# Substitutions in a minibinder against a DUF3368 domain-containing protein

The target is a DUF3368 domain-containing protein from Bacteroidota.

Target sequence: MPECVIADTSVLIIFDKIERFEILKEVYQKIYTTPEIVEEFNKPVPDWIIVESVKDKRYQTFIQTQVDIGEASAIALAVEKDDSLLIIDDLKARKLAKRLGIKFTGTLGVINKAKASGLINEIRPLLEKLKEINFRISDNILESLLKRNNE

Starting binder: NKDHIMSEPLLNLITLFVYLEKNKDKIGKKEYKKIVKKAIKEAKKQKKKHPRLKNVYDLLIDTFEEMLQ

Co-folded model of the target and the binder:
């Protein structure tokens, strides 16, 4: 397990909207985020989410020319940690994380890990909730994910 | 390990980038491009010295090269 798991704004919003924040705690136990992301989220975060500021904002300022401020703060924090994992869904931000050598996963990756770890019994109800909140999943990805999980 | 992002040569180049962005309209076009070209040369030099930071220096170099366009 990486030392520092960092959640982006969209991940917090998604798990809040489907009312399953506890999945993040159960899979990772401890999650980091940034003051910039908390501001965008604009709701209280649970006490098990650690809010940590990027220590040197110069790198974050540079990254902000490439992606939005929440994403930039998450990427900058990840770079400051030696062993990190970003939970991030935006394609542009994921491409940048990949270019920078930062490990990442997304909302579907979290759900798949929760099922594989035995923390949830079925992924299908969660995928249905994701569709209800307009989280886009291609039919091919949906079918593959259900098949991998025998659903 | 001080090869990571917090190294002084990398932070100096990032500081220069921020300065150029904030002062773009106050710097003559010729002088602006001269500064950017020097920054690219320095970034390429530092990339060779710090291969573990290759990806970060490559991103910075690409950003500076776009500023010349």
């Amino acid at each position: 397990m990486p030392e520092c798991v960092i959640a982006d704004t969209s991940v917090l919003i998604i798990f809040d909207k489907i009312e399953r924040f506890e999945i993040l705690k159960e899979v990772y136990q401890k999650i980091y985020t940034t003051p910039e992301i908390v501001e965008e989220f604009n709701k209280p975060v649970p006490d098990w989410i650690i809010v940590e500021s990027v220590k040197d904002k110069r790198y974050q300022t540079f990254i902000q020319t490439q992606v939005d401020i929440g994403e930039a703060s998450a990427i900058a924090l990840a770079v400051e940690k030696d062993d990190s994992l970003l939970i991030i869904d935006d394609l542009k931000a994921r491409k940048l994380a990949k270019r920078l050598g930062i490990k990442f996963t997304g909302t579907l990756g979290v759900i798949n890990k929760a099922k594989a770890s035995g923390l949830i019994n079925e992924i299908r109800p969660l995928l249905e909730k994701l569709k209800e909140i307009n989280f886009r999943i291609s039919d091919n990805i949906l079918e593959s994910l259900l098949k991998r999980n025998n659903e | 390990n001080k090869d990571h992002i917090m190294s002084e040569p990398l932070l100096n180049l990032i500081t220069l980038f921020v300065y150029l962005e904030k002062n773009k309209d106050k710097i003559g076009k010729k002088e602006y491009k001269k500064i950017v070209k020097k920054a690219i040369k320095e970034a390429k030099k530092q990339k060779k010295k710090h291969p573990r930071l290759k990806n970060v220096y490559d991103l910075l170099i690409d950003t500076f090269e776009e500023m010349l366009q």

All the complexes here are computer models, and the binding outcomes are predictions drawn from them rather than measurements.

## Around the target's Phe62 and Arg99

What does p.Leu59Gln do? Leu59, in the binder's third helix, rests against the target's Phe62, Leu96 and Arg99.

Result: The mutant is a far poorer predicted binder than the starting design, which remains the incumbent, or best design so far. The model cannot place it reliably on the target. Glutamine probably puts a polar amide where the surroundings suit a snug hydrocarbon side chain.

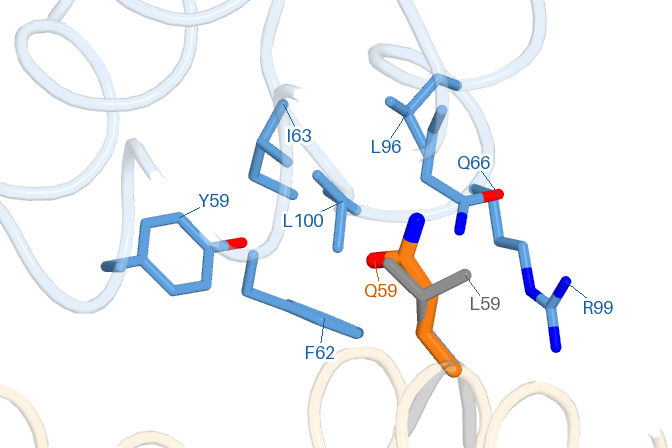
The p.Leu59Gln mutant laid onto the incumbent's pose near target Phe62, Leu96 and Arg99, with the old side chain gray, the new one orange and target residues blue. Throughout, dashed lines are the polar contacts of just the one model drawn; a bond that most other predictions lack is treated as absent in the text.

How does p.Asp62Tyr fare? On the same helix, the binder's Asp62 forms a salt bridge with the target's Arg99.

Result: By the model, this mutant is much less likely to bind than the incumbent. It has no trustworthy pose. Tyrosine removes the negative charge that pairs with arginine and adds a bulky ring, and either could be responsible.

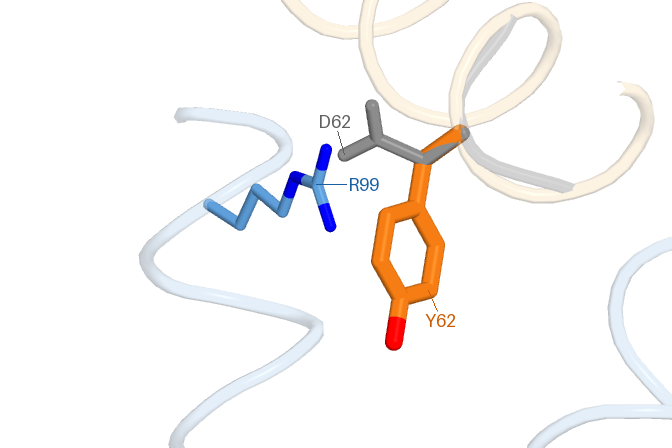
The p.Asp62Tyr mutant overlaid on the incumbent's pose, beside target Arg99.

What happens with p.Leu11Lys? Leu11, in the binder's first helix, lies against the target's Arg58.

Result: The predicted effect is about neutral, and the incumbent stays. Lysine still touches Arg58, though it brings a like charge close, and the binder's Ile5 loses contact with target Tyr59. Lysine's hydrocarbon stem may stand in for leucine while solvent softens the repulsion.

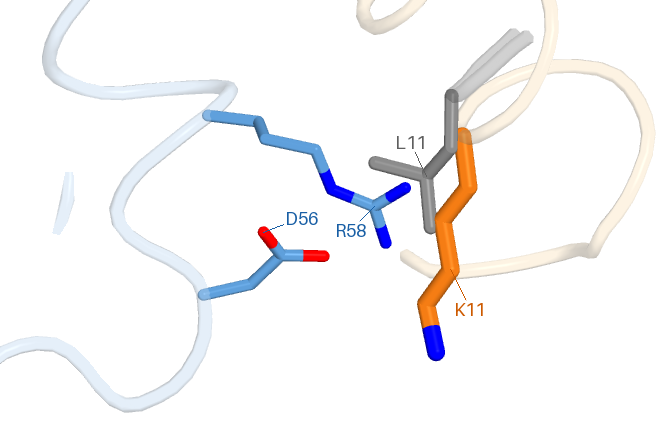
A close-up of p.Leu11Lys with target Asp56 and Arg58.

What comes of p.Leu60Ile? The binder's Leu60, in the third helix, touches the target's Phe62.

Result: The mutant ranks worse and is set aside. Its placement on the target is uncertain. Isoleucine has the same atoms as leucine but branches closer to the backbone, which may suit the helix or the fit against the ring less well.

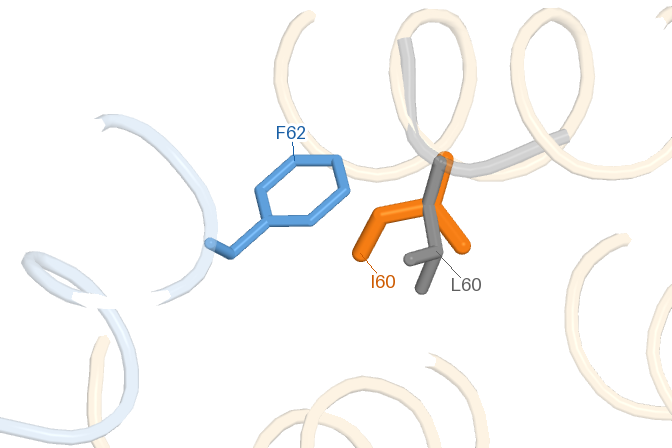
The p.Leu60Ile substitution next to target Phe62.

What is the effect of p.Asp58Thr? The binder's Asp58 makes a hydrogen bond to the target's Arg99 through its backbone.

Result: Mutant and incumbent perform about equally in silico, so Asp58 stays. Threonine only grazes Arg99. Because the original bond uses the backbone, the aspartate side chain may contribute little.

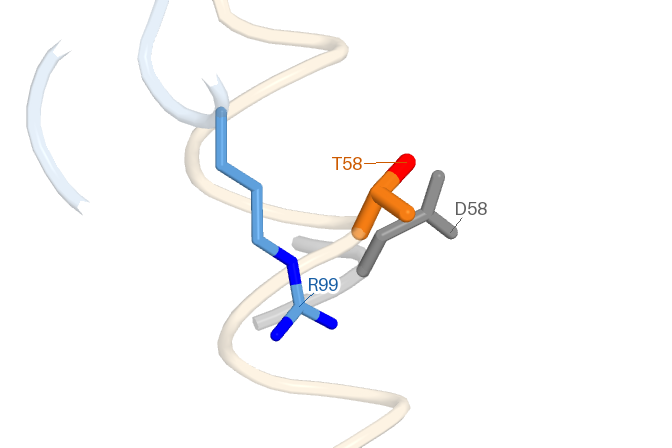
The site of p.Asp58Thr, shown with target Arg99.

How does p.Thr63Ser compare? Thr63, further along the binder's third helix, contacts the target's Phe62.

Result: This mutant is a better predicted binder and becomes the incumbent. Serine keeps the contact with Phe62, and the binder's Ile14 now reaches that ring too. Removing threonine's methyl group may let the first and third helices settle more closely around it.

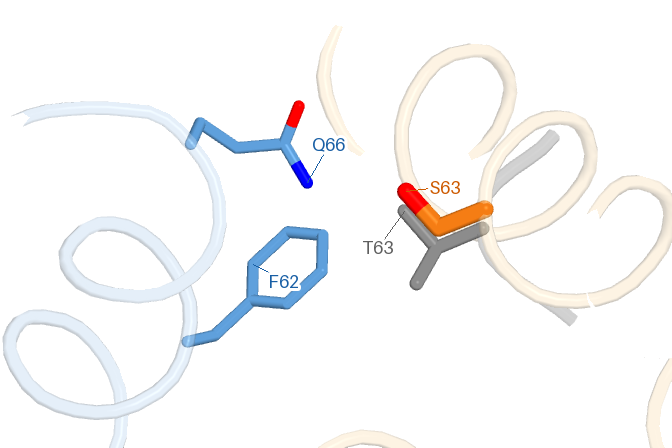
A view of p.Thr63Ser with target Phe62 and Gln66.

## Along the target helix from Tyr59 to Thr65

What does p.Glu21Tyr do? Glu21, in the binder's first helix, only brushes the target's Thr65.

Result: The mutant outperforms the incumbent in silico, so Tyr21 is carried forward with Ser63. The tyrosine lies against Thr65. Elsewhere, the binder's Val18 gains contact with target Phe62, while its Met6 loses contact with target Glu80. A larger side chain plausibly covers Thr65 more fully than glutamate does.

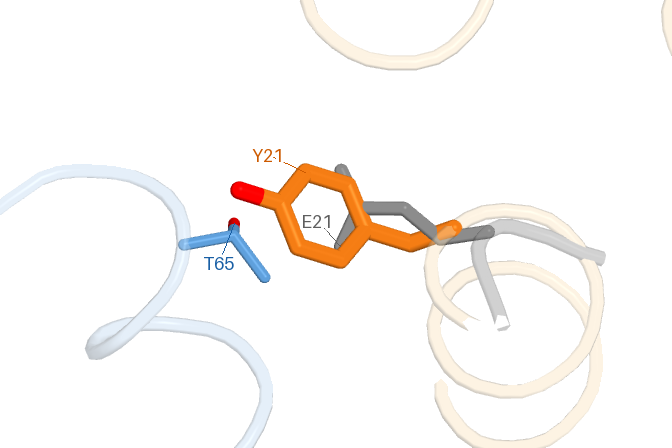
The p.Glu21Tyr substitution beside target Thr65.

What happens with p.Phe17Met? One helical turn earlier, the binder's Phe17 meets the target's Phe62 and Thr65.

Result: The predicted effect is strongly negative, and Phe17 is retained. No dependable binding arrangement emerges. Methionine is hydrophobic, but its flexible chain probably cannot replace a broad, rigid ring against the target's own phenylalanine.

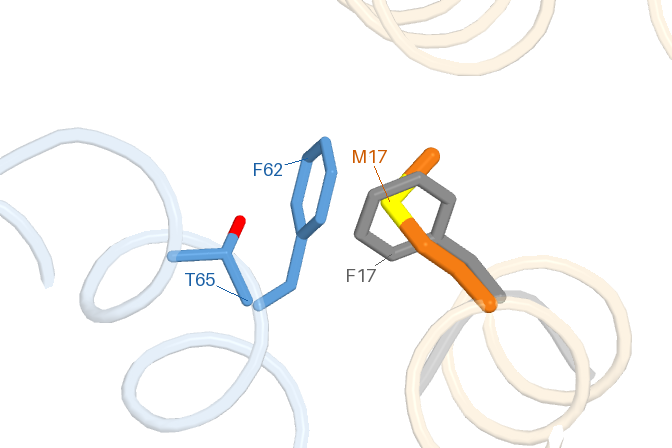
The p.Phe17Met mutant placed on the incumbent's pose, with target Phe62 and Thr65.

How does p.Leu59Ala fare? In the current incumbent, the binder's Leu59 touches the target's Phe62, Leu96, Arg99 and Leu100.

Result: The mutant ranks far worse and is dropped. The model fails to settle on a complex. Alanine is nonpolar and favors helices, but it likely leaves a gap. Taken with the glutamine mutant, this suggests that the site needs both bulk and hydrophobicity.

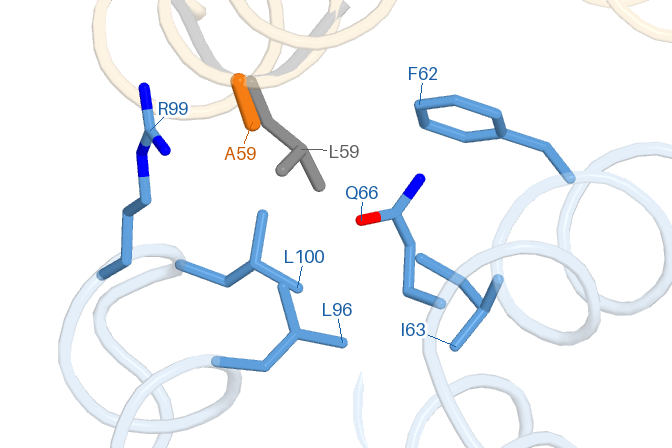
The p.Leu59Ala mutant superimposed on the incumbent's pose among target Phe62, Leu96, Arg99 and Leu100.

What comes of p.Phe17Leu? This substitution again replaces the binder ring that sits against the target's Phe62 and Thr65.

Result: The model makes this mutant far less likely to bind, and the incumbent holds. Its pose is unreliable. With both leucine and methionine falling short, the size and flat aromatic face of phenylalanine seem to matter beyond hydrophobicity alone.

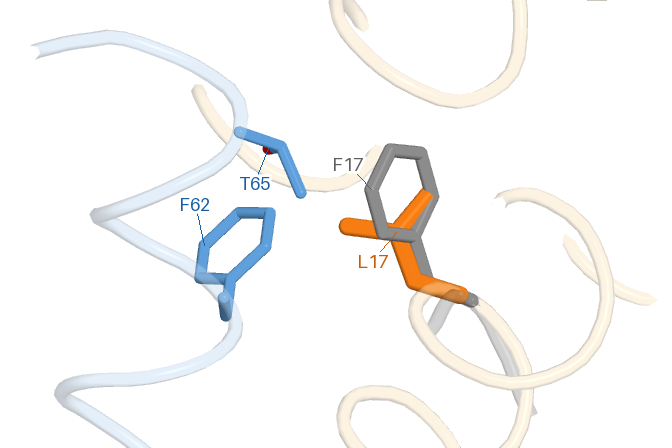
The p.Phe17Leu mutant laid over the incumbent's pose near target Phe62 and Thr65.

What is the effect of p.Ile14Met? Ile14, in the binder's first helix, contacts the target's Tyr59 and Phe62.

Result: The mutant is a much better predicted binder and takes over as incumbent, adding Met14 to Tyr21 and Ser63. Methionine touches the same rings, but other contacts appear: binder Leu11 meets target Tyr59, binder Asn12 hydrogen-bonds to target Arg58, and binder Val56 meets target Leu100. The longer, unbranched side chain may adapt to the rings more easily and let the whole binder seat better.

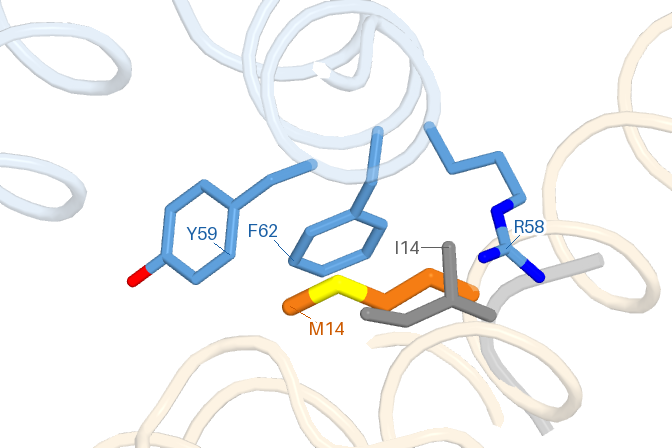
A close-up of p.Ile14Met with target Arg58, Tyr59 and Phe62.

How does p.Tyr21Arg compare? The binder's Tyr21 lies against the target's Thr65.

Result: The ranking is essentially unchanged, and Tyr21 stays. Arginine also rests on Thr65. This position appears to reward a side chain large enough to cover the threonine, whether aromatic or not.

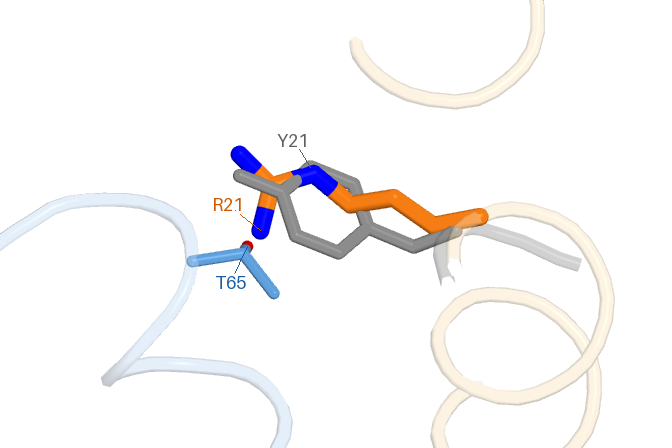
The p.Tyr21Arg substitution alongside target Thr65.

## The target's Glu80, Leu100 and Arg58

What does p.Met6Val do? Met6, in the loop before the binder's first helix, touches the target's Tyr59 and Glu80 in the current incumbent.

Result: The mutant is about as likely to bind, by the model, and is not adopted. Valine keeps the Tyr59 contact but no longer reaches Glu80, suggesting that the Glu80 contact adds little.

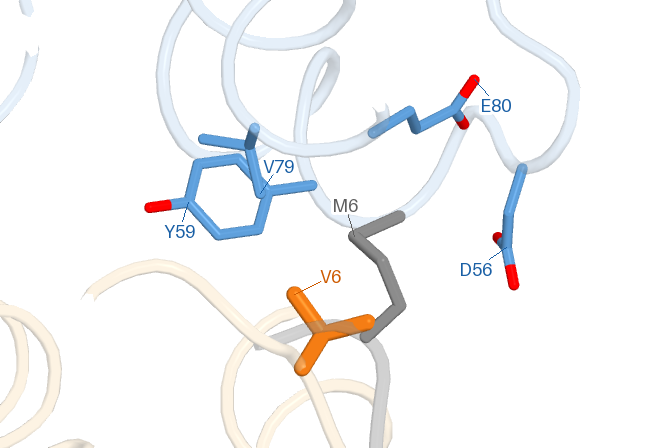
The site of p.Met6Val with target Asp56, Tyr59, Val79 and Glu80.

What happens with p.Asn55Val? Asn55, in the binder's third helix, forms a hydrogen bond to the backbone of the target's Arg99.

Result: There is no clear predicted effect, so Asn55 remains. Valine gives up the hydrogen bond and leans on target Leu100 instead. The hydrophobic contact may roughly compensate for the polar one.

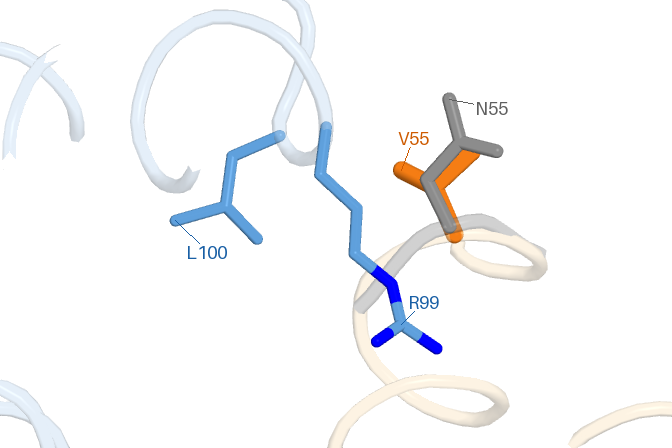
A view of p.Asn55Val with target Arg99 and Leu100.

How does p.Leu11Tyr fare? The binder's Leu11 now contacts both Arg58 and Tyr59 of the target.

Result: The mutant ranks about level with the incumbent, which stays. Tyrosine keeps those contacts and extends to target Asp56, but the binder's Asn12 loses its hydrogen bond to Arg58. Gain and loss may cancel, although the earlier lysine mutant also suggests that this position is simply tolerant.

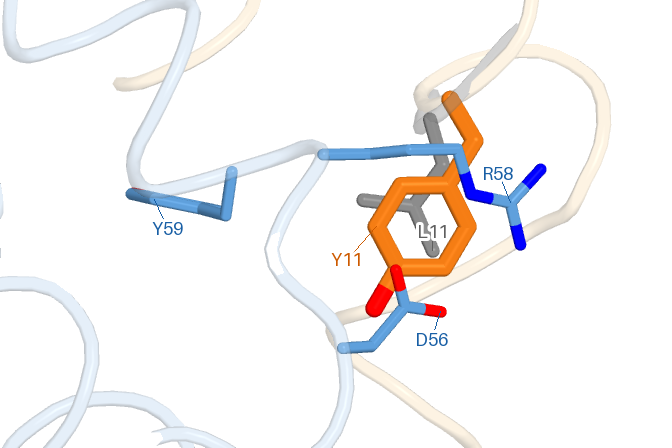
The p.Leu11Tyr substitution near target Asp56, Arg58 and Tyr59.

What comes of p.Leu59Met? The binder's Leu59 sits against the target's Phe62, Leu96 and Arg99.

Result: The mutant underperforms in silico, and leucine is kept. Methionine preserves those contacts and also reaches target Leu100, while the binder's Asn55 loses its hydrogen bond to the Arg99 backbone. That loss is a doubtful explanation, since p.Asn55Val tolerates it. More likely, methionine supplies the hydrophobic bulk that glutamine and alanine lack, but matches the site less well than branched leucine.

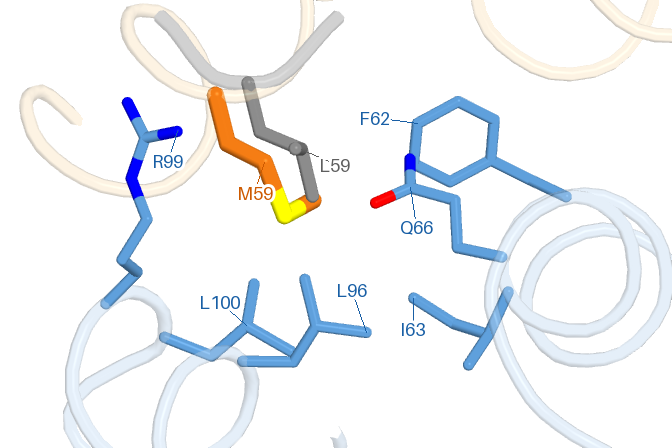
A close-up of p.Leu59Met among target Phe62, Leu96, Arg99 and Leu100.

What is the effect of p.Glu8Leu? Glu8, in the binder's first helix, forms a salt bridge with the target's Arg58.

Result: The mutant is a comparable predicted binder, and the incumbent stands. Leucine makes only glancing contact with Arg58, and the hydrogen bond from binder Asn12 disappears as well. The contacts do not explain why this costs so little, though solvent-exposed polar pairs often contribute only modestly.

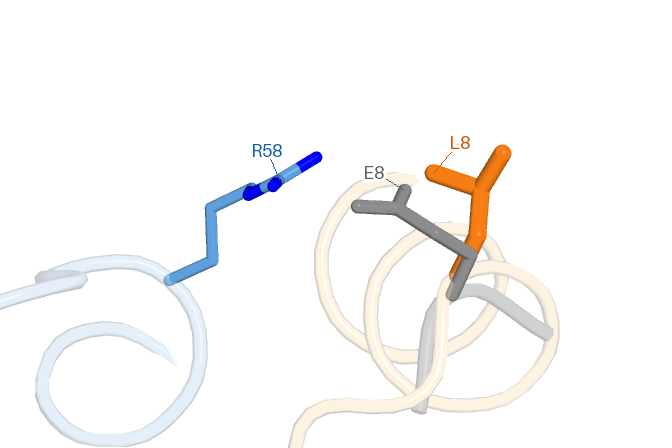
The p.Glu8Leu substitution beside target Arg58.

## The whole interface

The best design overall is p.Ile14Met/p.Glu21Tyr/p.Thr63Ser. It is a far better predicted binder than the starting design, and its interface is modeled with confidence. In this final model, the binder's Ser63 also forms a hydrogen bond with the target's Gln66.

Final binder: NKDHIMSEPLLNLMTLFVYLYKNKDKIGKKEYKKIVKKAIKEAKKQKKKHPRLKNVYDLLIDSFEEMLQ

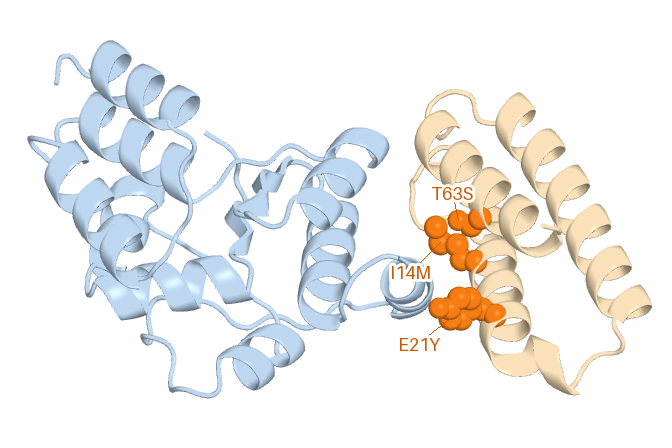
The whole final complex, with the target pale blue, the binder pale orange and the side chains that differ from the start as orange spheres.

## What the predictions favor against this target

The interface centers on the target's Phe62, which the binder's first and third helices surround. From the first helix, the predictions favor an aromatic ring at position 17, flexible methionine at 14 against target Tyr59 and Phe62, and a large side chain such as tyrosine or arginine at 21 to cover target Thr65.

From the third helix, they favor leucine at 59, set among target Phe62, Leu96 and Arg99, leucine again at 60, and a small serine at 63. They also favor keeping aspartate at binder position 62 opposite target Arg99, although only tyrosine is tested in its place.

Binder positions 6, 8, 11, 55 and 58 accept the substitutions tried with little predicted change, so an extra contact or a lost polar bond there is a weak guide to the outcome. What the predictions disfavor is an aliphatic replacement for the binder's Phe17, a small or polar residue for its Leu59, and a bulky, neutral ring for its Asp62. Even conservative swaps, methionine at 59 and isoleucine at 60, carry a predicted cost, so shape appears to matter alongside hydrophobicity around the target's Phe62.